# Mutating a nanobody against a putative pre-16S rRNA nuclease

The target is a putative pre-16S rRNA nuclease from Bacillota, or possibly one domain of it. The site combines a strand and loops from early in the chain with helices near its C-terminus.

Target sequence: MQRKMGIDYGDKRIGIALTDALCIISSPYEVYQNKGIDDAISHIASLVKEYNVCEIAMGLPVNMDGTEGERAILHREIGEKIAIQTGVKVFYIDERLTSAEAEEILISSGVRREKRKELIDKISAQIILQTHIESKRGL

Starting nanobody: EVQLVESGGGLVQAGESLRLSCAASGSTSGIVIMGWYRQPPGKQREGVAAIFALGRTSYAESVKGRFAISKANAKNTVYLQMNSLRPEDTAVYYCKVQQLLRNYWGQGTQVTVSS

The two are predicted to dock like this:
Amino acid sequence: MQRKMGIDYGDKRIGIALTDALCIISSPYEVYQNKGIDDAISHIASLVKEYNVCEIAMGLPVNMDGTEGERAILHREIGEKIAIQTGVKVFYIDERLTSAEAEEILISSGVRREKRKELIDKISAQIILQTHIESKRGL
Amino acid sequence: EVQLVESGGGLVQAGESLRLSCAASGSTSGIVIMGWYRQPPGKQREGVAAIFALGRTSYAESVKGRFAISKANAKNTVYLQMNSLRPEDTAVYYCKVQQLLRNYWGQGTQVTVSS
């Protein structure tokens, strides 16, 4: 039984989401404290093995004009290291809209402003993963 | 805390339609996603369809084009329109609601599709 994983990589914290079996509906799984790239990759690799992950969707922090700066290049490098370590294909999802969408969902759901900030990290990984699931139809 | 009331299940013949509904009540602020899962006889529960607060939807490949998920925001109710039903759609259907980071499940409603 295979799952898909979503990753919102951050300097301090890493948001991780998983799907159900059959890979249809994403849920937040974890916020992992980032202790450095090698530790983060090792942790992600252990989860890939534990949950039989078949695909990874990773957020890509492109600039608002659509260009890729230093952070996007770094995230691609991290994603490729994960792909090499795990043997699992990594897909990159434009983050320009996912954090904004996570916040808009929380607002429309009636979540108070002071609570939104603490939830966005967890829900952003869920949104990244769900966006990936929805886009697979175009392959 | 959220309470879920499911309805609309039953026995139908292949090719017919059913509409499931799931009403969320109680403290309903912070609902992020609502969806449907099903458990076929002797199998594990599987995701069927989901709808986010902003209206984005996701479907299992096996039901795409036949099932449609929708919601009525004012009533915190999610619907699953199930068309062209097949015997393999026979299952207990469960509503799931994610409120913030918490998940709530309905009691389930039986859908049986005979040949």
């Amino acid at each position: 039984m295979q799952r898909k994983m979503g990753i919102d990589y951050g300097d301090k914290r890493i948001g991780i989401a998983l799907t159900d079996a059959l890979c249809i509906i994403s849920s937040p799984y974890e916020v992992y404290q980032n202790k450095g790239i090698d530790d983060a990759i090792s942790h992600i690799a252990s989860l890939v093995k534990e949950y039989n992950v078949c695909e990874i969707a990773m957020g890509l922090p492109v600039n608002m004009d659509g260009t890729e700066g230093e952070r996007a290049i770094l995230h691609r490098e991290i994603g490729e290291k994960i792909a090499i370590q795990t043997g699992v294909k990594v897909f990159y999802i434009d983050e320009r809209l996912t954090s904004a969408e996570a916040e808009e969902i929380l607002i429309s759901s009636g979540v108070r402003r002071e609570k939104r900030k603490e939830l966005i990290d967890k829900i952003s990984a869920q949104i990244i993963l769900q966006t990936h699931i929805e886009s697979k139809r175009g392959l | 805390e959220v309470q879920l009331v499911e309805s609309g299940g039953g026995l139908v013949q292949a090719g017919e339609s059913l509409r499931l509904s799931c009403a969320a009540s109680g403290s309903t602020s912070g609902i992020v996603i609502m969806g449907w899962y099903r458990q076929p006889p002797g199998k594990q529960r599987e995701g069927v369809a989901a709808i986010f607060a902003l209206g984005r939807t996701s479907y299992a490949e096996s039901v795409k084009g036949r099932f449609a998920i929708s919601k009525a925001n004012a009533k915190n109710t999610v619907y699953l329109q199930m068309n062209s039903l097949r015997p393999e759609d026979t299952a207990v259907y469960y509503c799931k609601v994610q409120q913030l980071l918490r998940n709530y499940w309905g009691q389930g409603t039986q859908v049986t599709v005979s040949s």

All structures and binding effects here come from computation, not laboratory measurement. Numbering is sequential along each chain rather than by an antibody scheme. Each step mutates the incumbent, the best design so far, and is compared with it.

## Step 1: Q98M/L101I

In CDR3, Q98 rests on target P28 and hydrogen-bonds to Q126, while L101 lies against target P28, L119 and K122. How do methionine and isoleucine fare?

Prediction: The variant scores far below the incumbent and has no reliable pose. Methionine gives up the polar amide and isoleucine branches earlier than leucine; either could be responsible.

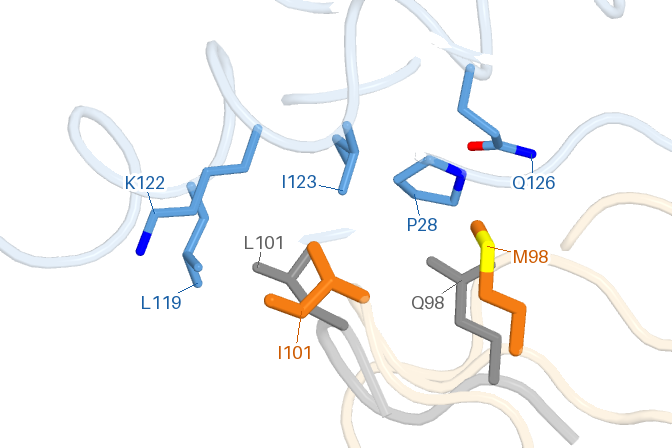
Q98M/L101I near target P28, L119, K122 and Q126, with old side chains gray, new ones orange and target residues blue. Each close-up shows one of several predicted models, with close polar atoms joined by dashes; some don't hold up in repeat predictions, and the text doesn't count them.

## Step 2: V32I/A50Y

V32 in CDR1 contacts target I105, and A50 in CDR2 contacts target I25. What does enlarging both do?

Prediction: The pair underperforms in silico, and its placement is uncertain. Tyrosine, much the larger change, may crowd target I25.

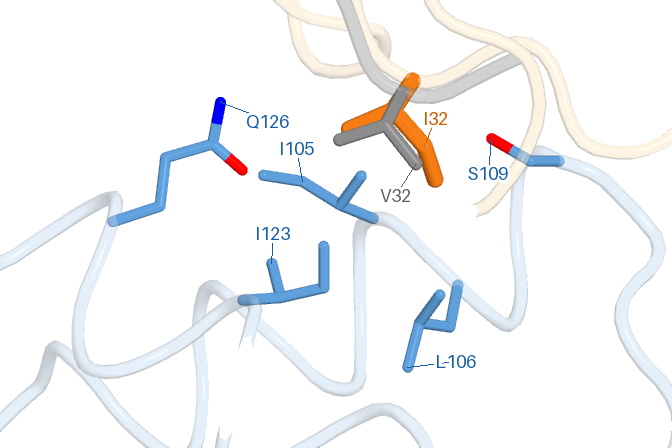
V32I near target I105, L106 and I123.

## Step 3: G30N

The backbone of G30 in CDR1 hydrogen-bonds to that of target S109. What happens when it gains a side chain?

Prediction: Asparagine is predicted to diminish binding, with no dependable pose. In this background, the loop may rely on glycine's flexibility.

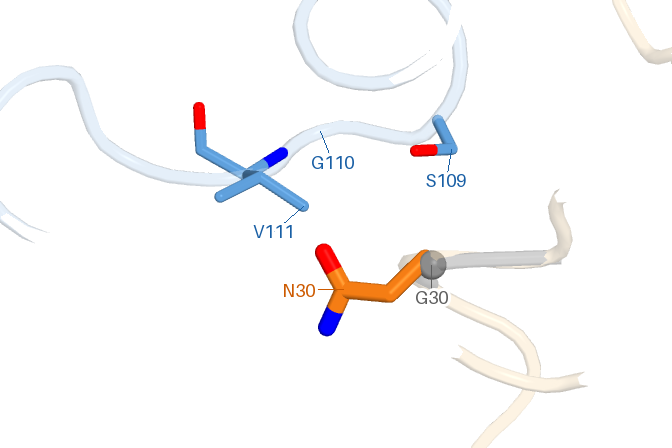
G30N beside target S109, G110 and V111.

## Step 4: T57V

T57 in CDR2 only grazes target E134. What follows from swapping its hydroxyl for a methyl?

Prediction: The variant scores level with the incumbent and is not kept. Valine also just brushes target E134, so the hydroxyl probably contributes little.

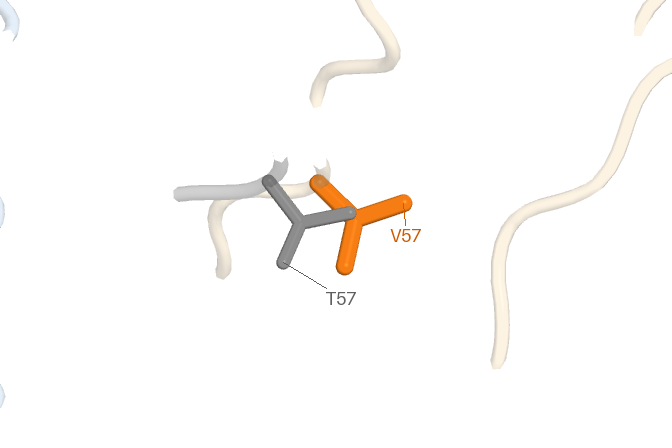
T57V, with no target residue close enough to be drawn.

## Step 5: V32I

V32 sits against target I105. What does isoleucine do alone?

Prediction: Modelled binding is essentially unchanged, and the incumbent stays. I32 still meets target I105, which points to A50Y, alone or in combination, as the trouble in step 2.

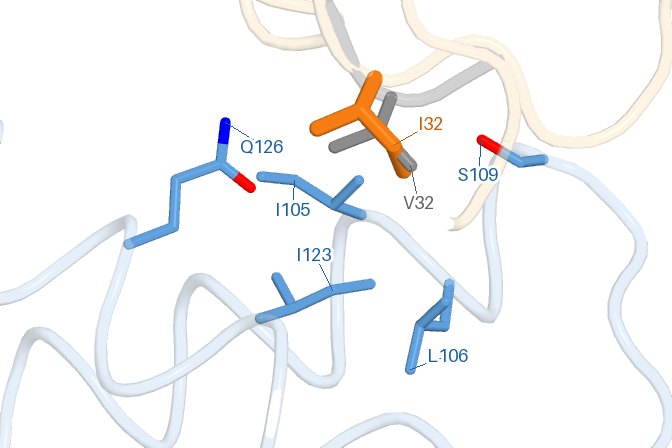
V32I beside target I105, S109 and Q126.

## Step 6: V32A

How does the same contact with target I105 respond to a smaller side chain?

Prediction: The variant is predicted to bind far more weakly and cannot be placed reliably. Since valine and isoleucine both serve, alanine probably leaves too little hydrophobic bulk against the helix.

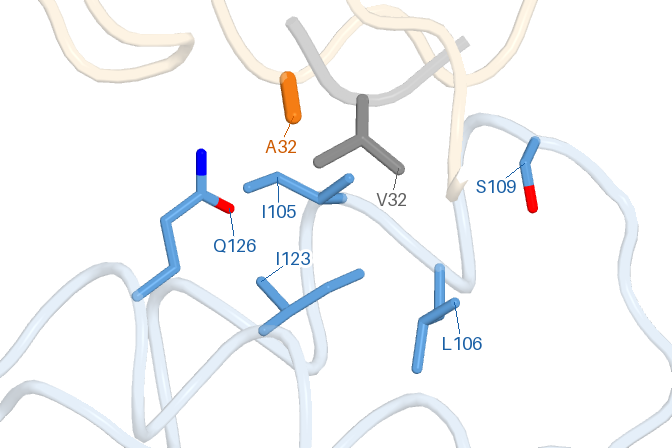
V32A near target I105, L106 and I123.

## Step 7: A53E/S58R/L100W

In CDR2, A53 skims target I105, S108 and S109, and S58 hydrogen-bonds to target Q130 and the I24 backbone. L100 in CDR3 touches target L119. How do larger residues fare?

Prediction: The trio heavily underperforms in silico, leaving the pose unresolved. New charges or added bulk could be at fault, but their effects cannot be separated.

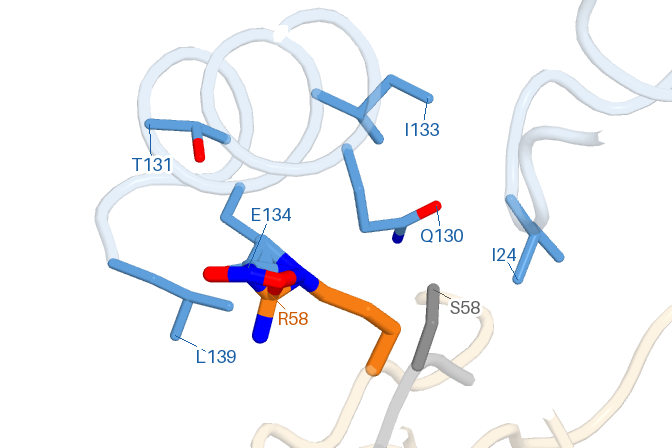
S58R near target I24, Q130 and E134.

## Step 8: A53S/L100G

A53 lies at the edge of target S108 and S109, and L100 leans on target L119. What do serine and glycine bring?

Prediction: This design scores below the incumbent, without a trustworthy pose. Glycine removes a hydrophobic side chain and may loosen CDR3, though serine could contribute.

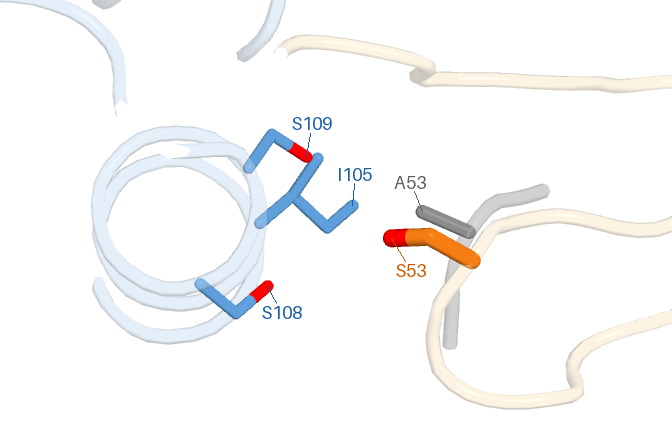
A53S beside target I105, S108 and S109.

## Step 9: L54Y/Q98E

L54 in CDR2 rests on target E104 and I105, while Q98 contacts target P28 and Q126. What comes of a ring and an acid here?

Prediction: Together they are predicted to diminish binding sharply, and no clear pose emerges. Tyrosine may be too bulky against the helix, but neither mutation is isolated.

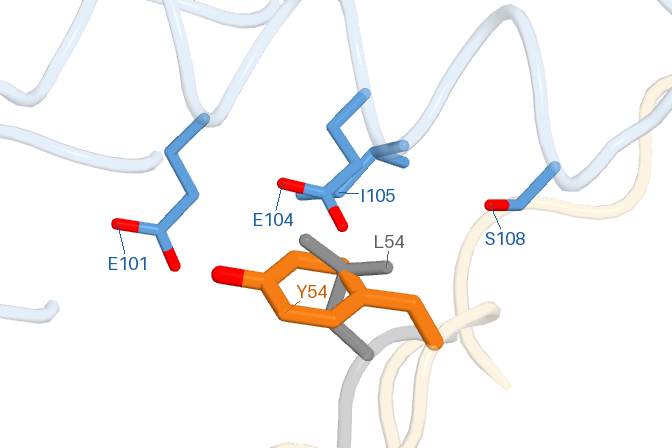
L54Y near target E101, E104, I105 and S108.

## Step 10: G30N/L54I/R56E

G30 bonds to the target S109 backbone, and L54 contacts target E104 and I105. R56 in CDR2 forms salt bridges with target E101 and E134 and hydrogen-bonds to T131. How does this combination do?

Prediction: It scores far below the incumbent, with uncertain geometry. E56 would put negative charge among the target's glutamates, a plausible cause, although G30N also scores lower alone.

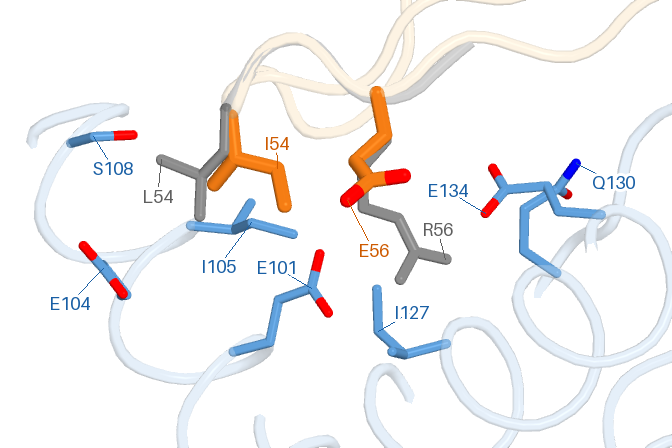
R56E/L54I laid onto the earlier design's pose, near target E101, E104, I105 and E134.

## Step 11: T57Y/Y59H/K96G

In CDR2, T57 and Y59 lightly touch target E134 and I24, respectively. K96 in CDR3 hydrogen-bonds to target S27. What does replacing them do?

Prediction: The variant is predicted to bind more weakly and lacks a credible pose. Glycine cannot make lysine's side-chain bond, which may matter more than the peripheral changes.

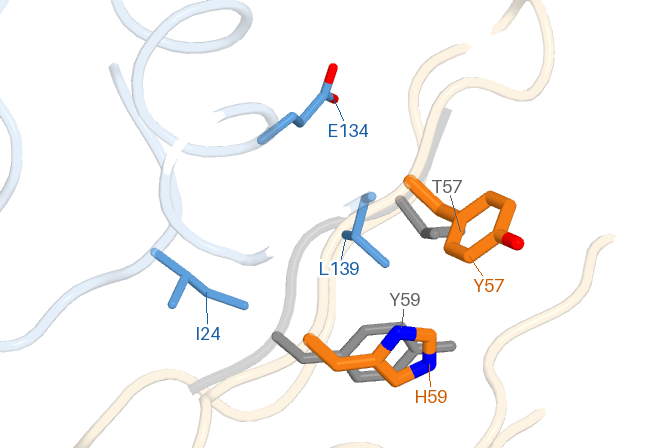
T57Y/Y59H near target I24, E134 and L139.

## Step 12: I31Q/V32Y/L101D

In CDR1, the I31 backbone bonds to target S109 and V32 meets target I105. L101 covers target P28, L119 and K122. How do more polar residues fare?

Prediction: They underperform in silico, and the pose is doubtful. Aspartate may suit this largely hydrophobic patch poorly despite target K122, or tyrosine may overfill position 32.

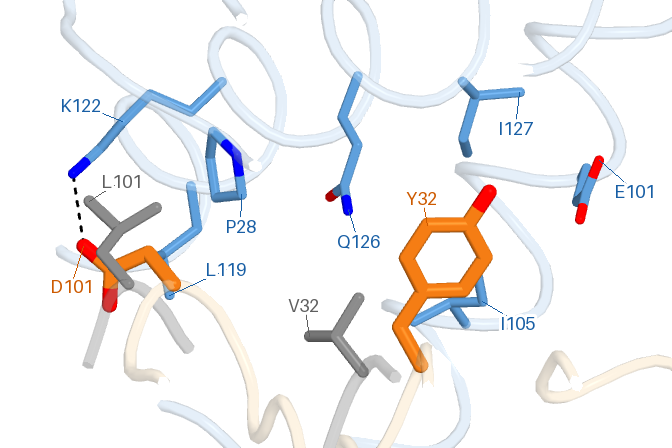
V32Y/L101D near target P28, I105, L119 and K122.

## Step 13: S29D/L101G

S29 in CDR1 brushes target S109 and G110, while L101 nestles against target P28, L119 and K122. What do aspartate and glycine do?

Prediction: The variant scores well below the incumbent, with no settled pose. Every replacement of L101 accompanies a loss, suggesting that leucine fits best, though none is tested alone.

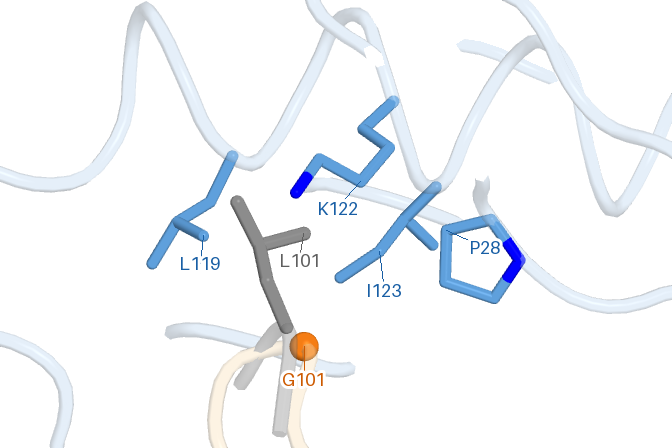
L101G near target P28, L119, K122 and I123.

## Step 14: F52Y

F52 in CDR2 lies against target I127 and Q130. What does an added hydroxyl change?

Prediction: The variant is predicted to bind far more tightly and becomes the incumbent. Y52 hydrogen-bonds to target Q130 and the S26 backbone, so tyrosine probably wins by reaching polar partners while retaining a ring.

Elsewhere, I33 meets target S27, the A53 backbone bonds to target S108, and Q98 trades target Q126 for the P28 backbone. Backbone bonds from I31 to target S109 and G47 to target D20 disappear.

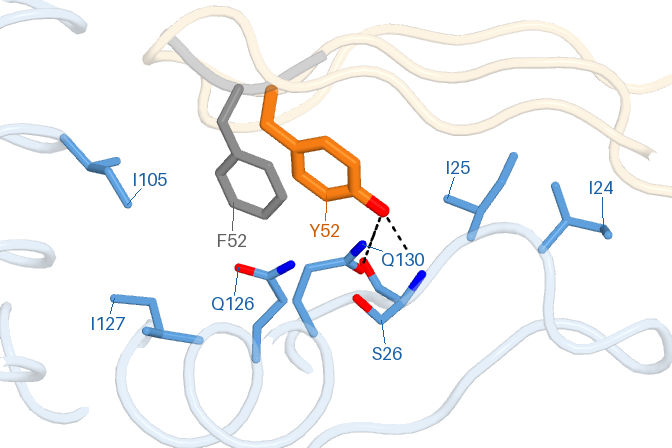
F52Y among target S26, I105, I127 and Q130.

## Step 15: L54S/S58I/Q98E

L54 contacts target E104 and I105, S58 now rests on target I24, and Q98 touches target P28 and bonds to its backbone. How does this set compare?

Prediction: It outperforms the incumbent in silico and replaces it. S54 keeps leucine's partners, I58 adds packing on target Q130, and E98 hydrogen-bonds to target S27 and Q126. Better packing and a good hydrogen-bond acceptor may both help, but credit cannot be divided. Evidently Q98E, also present in step 9, is not always harmful.

Y52 loses its bond to target S26 but settles against target I105 and I127. G47 regains its bond to target D20, while the new I33 and A53 interactions lapse.

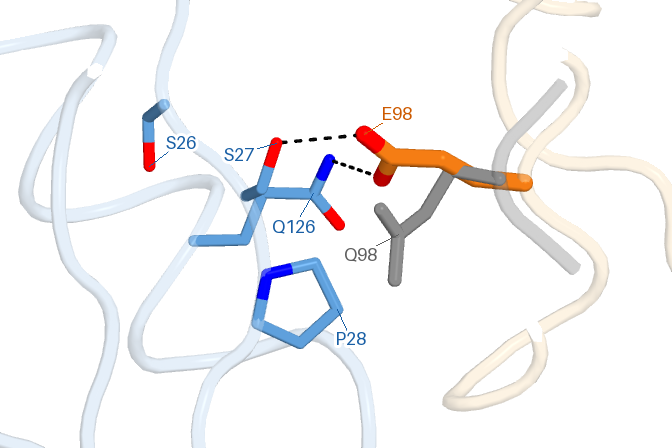
Q98E beside target S26, S27, P28 and Q126.

## Step 16: G30N/I33F

In CDR1, G30 bonds to the target S109 backbone, and I33 only grazes target I25 and Q126. What do asparagine and phenylalanine do together?

Prediction: The pair is predicted to boost binding and is kept. N30 preserves the backbone bond, adds side-chain bonding to the target S109 backbone and touches target V111. F33 packs against target I25. Given step 3, the gain may come from phenylalanine, or asparagine may need this altered background.

Framework Y37 also gains a bond to target S27, while framework E61 loses a salt bridge with target R137.

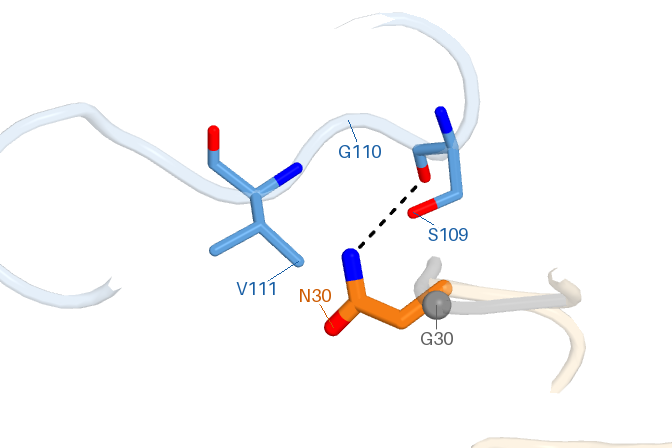
G30N next to target S109, G110 and V111.

## What this target wants

The best design carries G30N/I33F/F52Y/L54S/S58I/Q98E. It scores far above the start, with a confidently modelled interface.

Final sequence: EVQLVESGGGLVQAGESLRLSCAASGSTSNIVFMGWYRQPPGKQREGVAAIYASGRTIYAESVKGRFAISKANAKNTVYLQMNSLRPEDTAVYYCKVEQLLRNYWGQGTQVTVSS

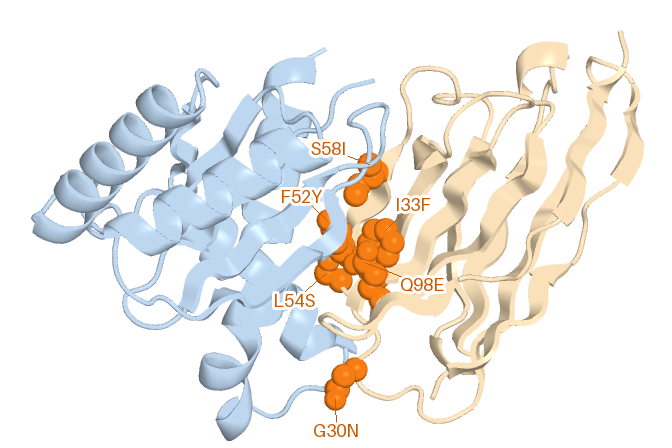
The final complex, with the target pale blue, the binder pale orange and side chains differing from the start as orange spheres.

Single mutations give the clearest lessons: the predictions favor tyrosine at binder position 52, by target I105 and I127, and valine or isoleucine at 32, against target I105. Position 57 accepts threonine or valine.

With less certainty, they favor leucines at 100 and 101 over the target's P28, L119 and K122 patch, with F33 on target I25 and I58 on target Q130. Polar anchors include R56 opposite target E101, and K96 and E98 at target S27. Serine suffices at 54, and N30 is favored only in the final combination.

The predictions argue most directly against alanine at 32. Combined mutations also caution against tyrosine at 50 or 54, an acid at 56, and stripping the side chains from 96, 100 or 101.